# A nanobody on the histidine-rich face of 6-carboxy-5,6,7,8-tetrahydropterin synthase

The surface covered by this nanobody was a patch of strands and loops, rich in histidine and edged by a helix, on bacterial 6-carboxy-5,6,7,8-tetrahydropterin synthase. No binding measurements entered this account; every structure and outcome was predicted.

Target sequence: MFKITVQKNFSASHIIRGYPGECGRLHGHNWKVKVVVKTEKLDRYGMAIDFKEISEILNDIIEKVDHYHLNDIPPFDKEQPTAENIAKFFYDEVKQRLSGREGVEIDFVEIWETEKYSAIYQEL

Starting nanobody: EVQLVESGGGLVQPGRSLTLSCAASGFTLDNFAFGWYRQAPGKQRELVAAIIDRHTSYADSVKGRFTISRDNAKNSIYLQMNSLRPEDTALYYCAAFDFDTKELYWGQGTQVTVSS

The two are predicted to dock like this:
Amino acid sequence: MFKITVQKNFSASHIIRGYPGECGRLHGHNWKVKVVVKTEKLDRYGMAIDFKEISEILNDIIEKVDHYHLNDIPPFDKEQPTAENIAKFFYDEVKQRLSGREGVEIDFVEIWETEKYSAIYQEL
Amino acid sequence: EVQLVESGGGLVQPGRSLTLSCAASGFTLDNFAFGWYRQAPGKQRELVAAIIDRHTSYADSVKGRFTISRDNAKNSIYLQMNSLRPEDTALYYCAAFDFDTKELYWGQGTQVTVSS
Repeated sequence: MFKITVQKNFSASHIIRGYPGECGRLHGHNWKVKVVVKTEKLDRYGMAIDFKEISEILNDIIEKVDHYHLNDIPPFDKEQPTAENIAKFFYDEVKQRLSGREGVEIDFVEIWETEKYSAIYQEL
Repeated sequence: EVQLVESGGGLVQPGRSLTLSCAASGFTLDNFAFGWYRQAPGKQRELVAAIIDRHTSYADSVKGRFTISRDNAKNSIYLQMNSLRPEDTALYYCAAFDFDTKELYWGQGTQVTVSS
């Protein structure tokens, strides 16, 4: 089992609807996204997948959210834009983009809300 | 120190327009989210518009009537309010959120009254 990790940052505001206190007011974070993909085999160059390919996938997803108010971005127009749901959003988006790739699949996404706190989404 | 000063409030008739301004000082406008809040008498303060970089967001109650904008050269944030209604009567606050420090800054507010 080989695992490949790519990390990138984005800045976005969000509101947790109906929550009392500062989370229910306009605020945001410099979010960190960690994407881990896994494979059982390497190609003829000894690579699981090119880092550039995963990086480009992640950049495309980040362009949807970077410097936006997350509450306007589906599915967050209906779901709360929590770190947990943001992790699931990135997981689902990466999974869709890897669906044509044989032998390479997403392992998990980790979203850091701050330098101290993160949420992971993974499917068993 | 971050300071936000609102201006442009006043008394206007229903259906008219008004532009609010918010002069910002004490920081560069990189890495901030800006918003306009309003508070009607006896109500909680509510976000009506936000801007991050060039991306805008609006409360449903003001979509299509209000426009938030930003002028980097003047370090200023604006709220263009068209087709004003009596229910838009409120004290309007400029707010700034710093993504780096997690601080939320408020202006003193400017009163908008929409009345016949």

Residues were numbered sequentially along each chain, not by an antibody scheme. At the start, the binder's CDR3 loop lay over target strand residues A12, S13 and H27 to N30, while CDR2 met target S13, H67 to H69, and D72. Framework residue Y37 hydrogen-bonded to the backbone of target L26. Each mutant carried one or more swaps in the binder and was compared with the running best from which it was made.

## CDR2 and CDR3 against the histidines

The mutant combining I52L in CDR2 with F99R and D100E in CDR3 came out far behind in the prediction. Binder I52 had rested on target S13 and H67 to H69, F99 had covered target A12, S13, G28 and H29, and D100 had hydrogen-bonded to target N30. No reliable pose emerged. Burying a charged arginine may have been costly, but the swaps were not separated.

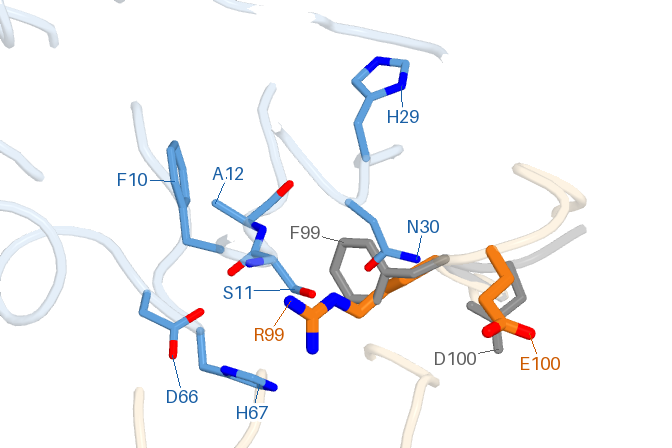
F99R and D100E, laid onto the earlier pose near target A12, H29 and N30, with old side chains gray, new ones orange and target residues blue. Throughout, dashed lines are the polar contacts of just the one model drawn; a bond that most other predictions lack is treated as absent in the text.

With H55I alone, predicted affinity fell steeply. This CDR2 histidine had lain against target H67 and Y68, hydrogen-bonding to the H67 backbone and to Y68. The mutant could not be placed with confidence, plausibly because an isoleucine side chain can form neither bond.

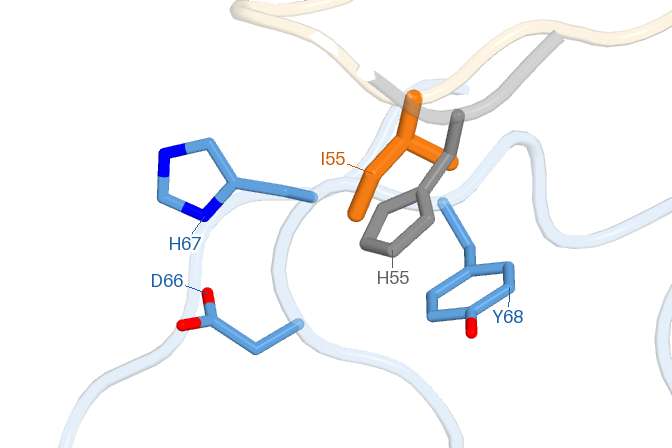
H55I beside target D66, H67 and Y68.

N31S in CDR1, together with F99Y and L104Y in CDR3, came out behind in the prediction. Binder N31 had only grazed target S11 and N30, as L104 had target R25 and L26. Tyrosine kept the ring at position 99 but added a hydroxyl that may have fitted poorly against the strands. Without a dependable pose, the cause stayed open.

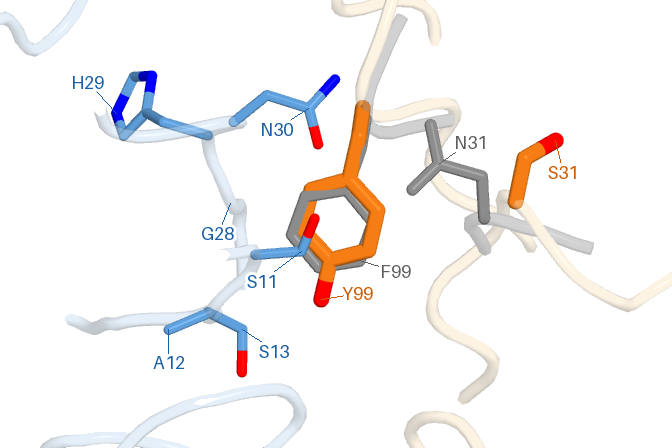
F99Y and N31S near target S11 to S13 and G28 to N30.

Predicted affinity fell sharply for I52N, H55K and F97K. Binder I52 and H55 had both leaned on target H67 and Y68, and F97 in CDR3 on target H27 and G28. The model found no convincing arrangement, and trading these packing groups for an amide and two charges probably weakened the hold of both loops.

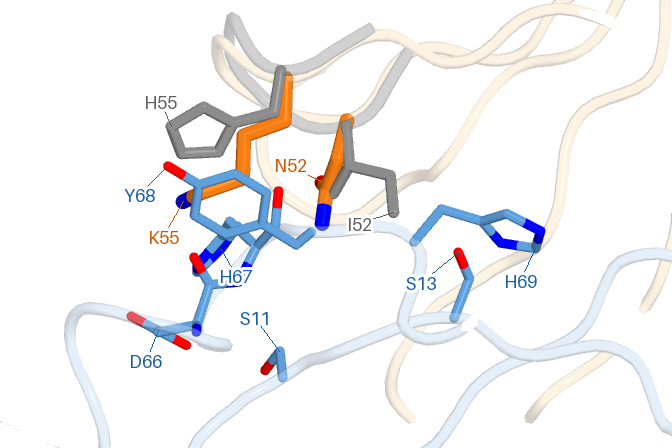
H55K and I52N, superimposed on the earlier pose near target S13 and H67 to H69.

The single swap F99N came out far behind in the prediction. Phenylalanine had spread a broad nonpolar face over target A12, S13, G28 and H29, where mostly small side chains leave the strands accessible. Asparagine, which gave no trustworthy pose, was probably too short and polar to cover them.

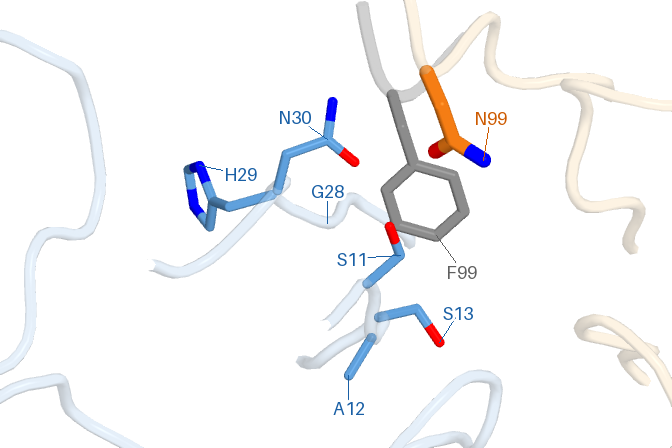
F99N, laid onto the earlier pose over target A12, S13, G28 and H29.

## The target stretch from R25 to N30

Predicted affinity rose with K102E in CDR3, and this mutant became the running best. Lysine had hydrogen-bonded to target H29; glutamate did so too and also lay against it. Elsewhere, binder N31 gained hydrogen bonds to target S11, N30 and H67, while I52 lost touch with target S13. Removing a positive charge near target E113 may have helped, as may the new CDR1 bonds.

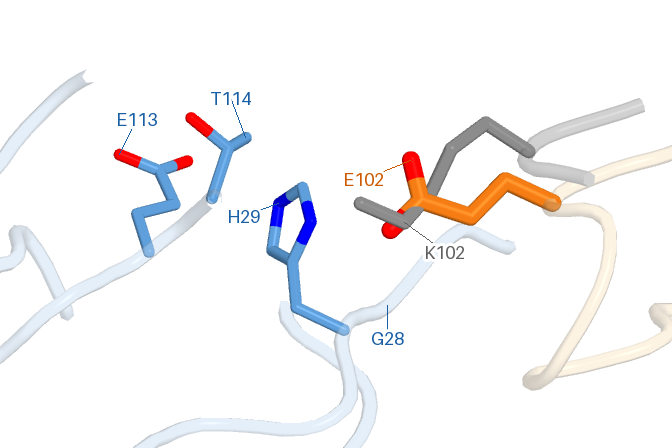
K102E beside target G28, H29, E113 and T114.

A mutant with A33L in CDR1, D53T in CDR2 and F99I came out behind in the prediction. Leucine reached target S13, L26 and H27, where alanine had made no lasting contact, and threonine added a hydrogen bond to the existing contact with target H67. Isoleucine, however, kept only target H29 from the broad footprint of phenylalanine. Binder H55 also lost its hydrogen bonds, and N31 its bond to target H67. These losses apparently outweighed the gains.

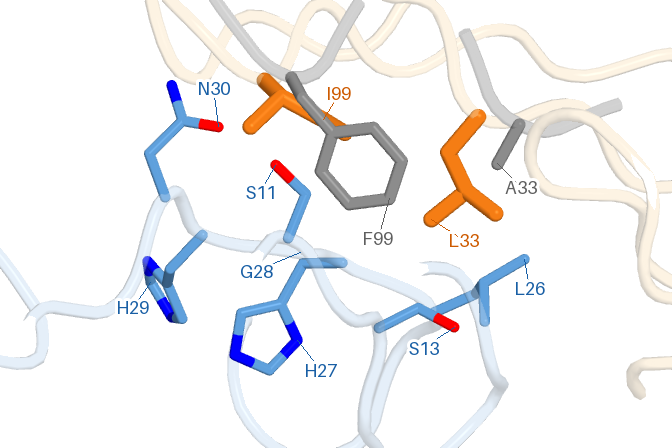
F99I and A33L near target S13 and L26 to H29.

L104E came out ahead in the prediction and joined K102E in the running best. Leucine had merely brushed target L26, whereas glutamate formed a salt bridge with target R25. Pairing opposite charges probably made better use of this position. Binder A50 also settled against target L26, while I52 drew away from target Y68.

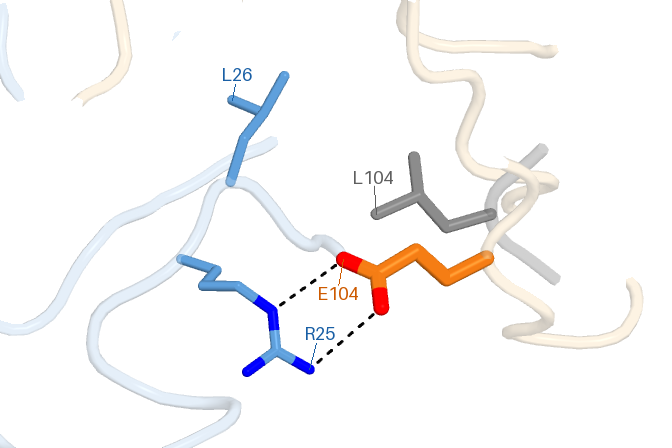
L104E beside target R25 and L26.

When F97G, E102H and E104L were combined, predicted affinity fell. Glycine gave up the ring's contact with target H27 and G28, and leucine touched target R25 without the salt bridge. Histidine kept a hydrogen bond to target H29, added one to the G28 backbone and lay against H29 and T114, but this did not rescue the mutant. The lost ring and charge pair were both plausible causes.

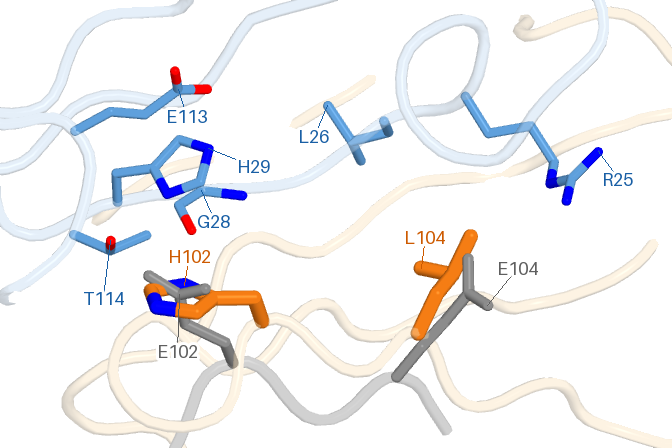
E102H and E104L near target R25, G28, H29 and T114.

The CDR3 swaps F97Y, F99M and E102Y came out ahead in the prediction, and all three entered the running best. Binder Y97 preserved the contact with target H27 and G28. M99 covered target A12, G28 and H29, though it gave up S11, S13 and a backbone hydrogen bond to N30. Binder Y102 only skimmed target H29 and T114, losing the glutamate's hydrogen bond, while A33 newly met target L26. These contacts did not readily explain the gain, and no single swap could be credited.

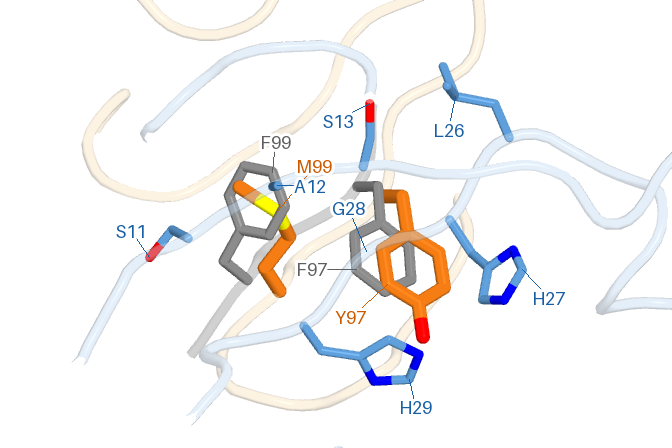
F99M and F97Y over target S11 to S13 and L26 to H29.

With A33F, predicted affinity fell a long way. Alanine had touched target L26, whereas the ring reached target A12, S13, H27 and G28. Binder Y97 gained a hydrogen bond to the target G28 backbone, but M99 lost its contact with that glycine and N31 its bond to target N30. The bulky ring probably intruded on a surface that CDR3 already occupied.

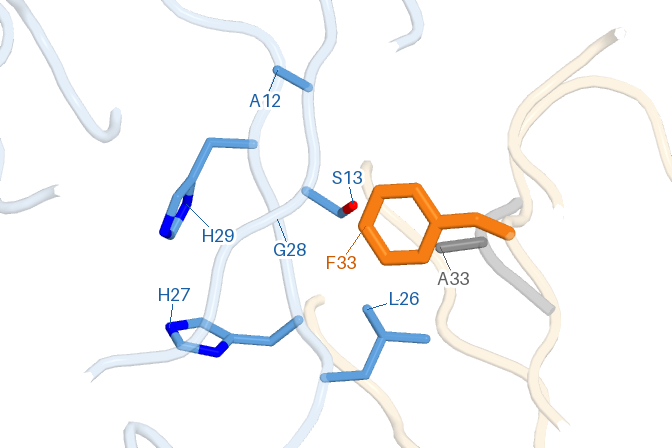
A33F among target A12, S13, L26, H27 and G28.

## The H67 loop and the neighbouring strands

N31H, H55I and M99N together finished far behind in the prediction. They replaced a hydrogen-bond partner of target N30, the histidine bonded to target H67 and Y68, and the nonpolar cover over the strands. No credible pose remained, in keeping with the earlier single swaps to isoleucine at 55 and asparagine at 99.

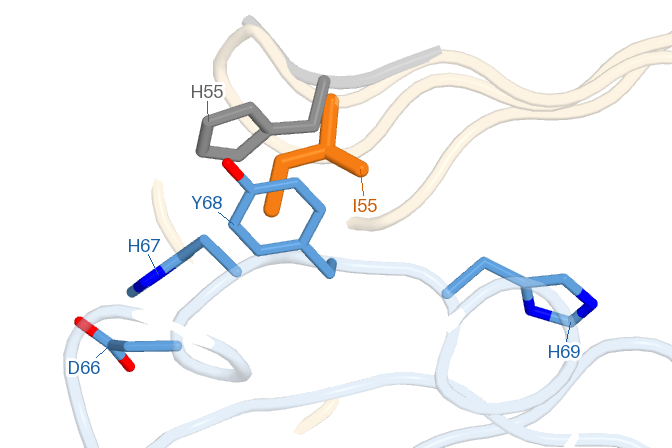
H55I, overlaid on the earlier pose beside target D66 to H69.

The CDR2 swap S57N brought a large fall in predicted affinity. Serine had tucked against target H69 and hydrogen-bonded to D72 in the target's helix. Asparagine can also form hydrogen bonds, so its greater size or different geometry was the likely obstacle, although the pose was too uncertain to confirm this.

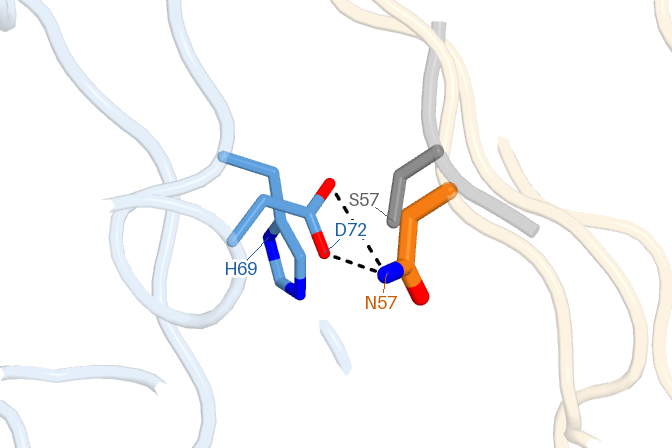
S57N beside target H69 and D72.

The prediction put A33F, H55Y and T101S far behind the running best. Binder T101, in CDR3, had no persistent target contact, whereas A33 had met target L26 and H55 had bonded to target H67 and Y68. The binding mode was unresolved. Since A33F had been damaging alone, this mutant said little about tyrosine at 55.

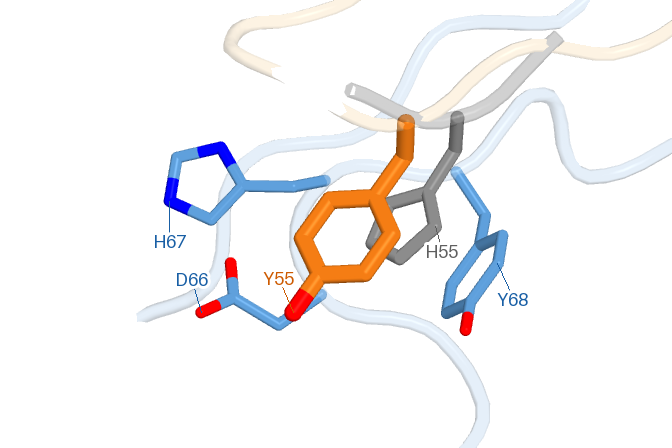
H55Y beside target D66, H67 and Y68.

For N31S, A50M and H55I, predicted affinity fell heavily. Binder N31 had bonded to target N30, and A50 in CDR2 had sat against target L26, where methionine may have lacked room. No firm pose was available to check this, and losing the histidine's bonds to the target's H67 loop could have sufficed.

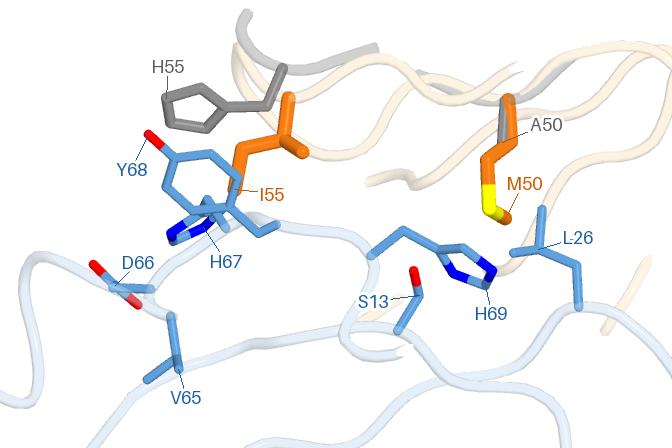
H55I and A50M, laid onto the earlier pose near target L26, H67 and Y68.

M99D came out far behind in the prediction. Methionine had covered target A12, G28 and H29, while the aspartate mutant could not be reliably positioned. A short, charged side chain is costly to strip of water, and the result supported a preference for nonpolar cover here.

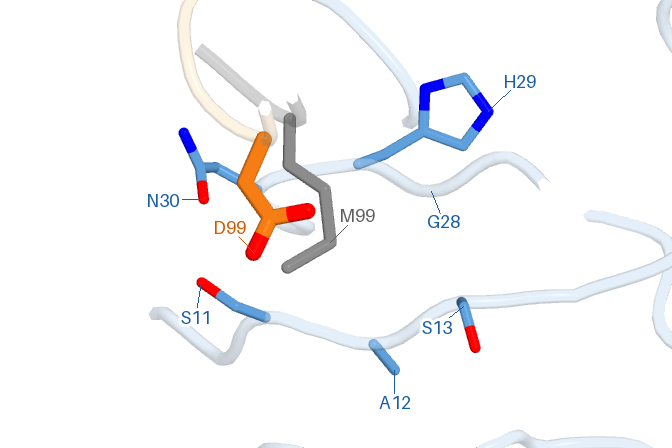
M99D, superimposed on the earlier pose over target A12, G28 and H29.

## The interface as a whole

The best design overall carried F97Y, F99M, K102Y and L104E relative to the start. It came out far ahead of the start in the prediction, with an interface modelled at moderate confidence.

Final nanobody: EVQLVESGGGLVQPGRSLTLSCAASGFTLDNFAFGWYRQAPGKQRELVAAIIDRHTSYADSVKGRFTISRDNAKNSIYLQMNSLRPEDTALYYCAAYDMDTYEEYWGQGTQVTVSS

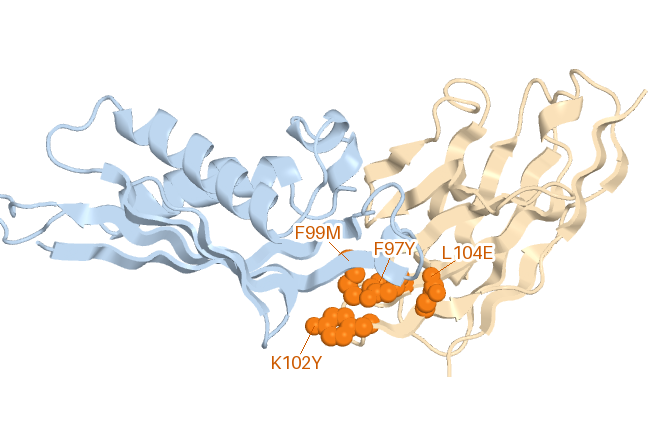
The whole final complex, with the target pale blue, the binder pale orange and side chains that differ from the start as orange spheres.

The predictions favored a sizeable nonpolar side chain at binder position 99, methionine or phenylalanine, over target A12, G28 and H29. Beside it, the leading designs kept an aromatic ring at 97 against target H27 and G28, and glutamate at 104 paired with target R25. Position 102 was less clearly defined: glutamate outranked lysine, but tyrosine was only tested alongside other swaps.

In CDR2, the predictions favored histidine at 55 for hydrogen bonds to target H67 and Y68, and a small serine at 57 facing target H69 and D72. Binder I52 on the H67 loop, N31 and D100 at target N30, and A33, Y37, L47 and A50 around target L26 rounded out the interface, though most were never varied alone. The clearest things to avoid, as predicted, were a short polar or acidic residue at 99, isoleucine at 55, asparagine at 57 and a bulky ring at 33.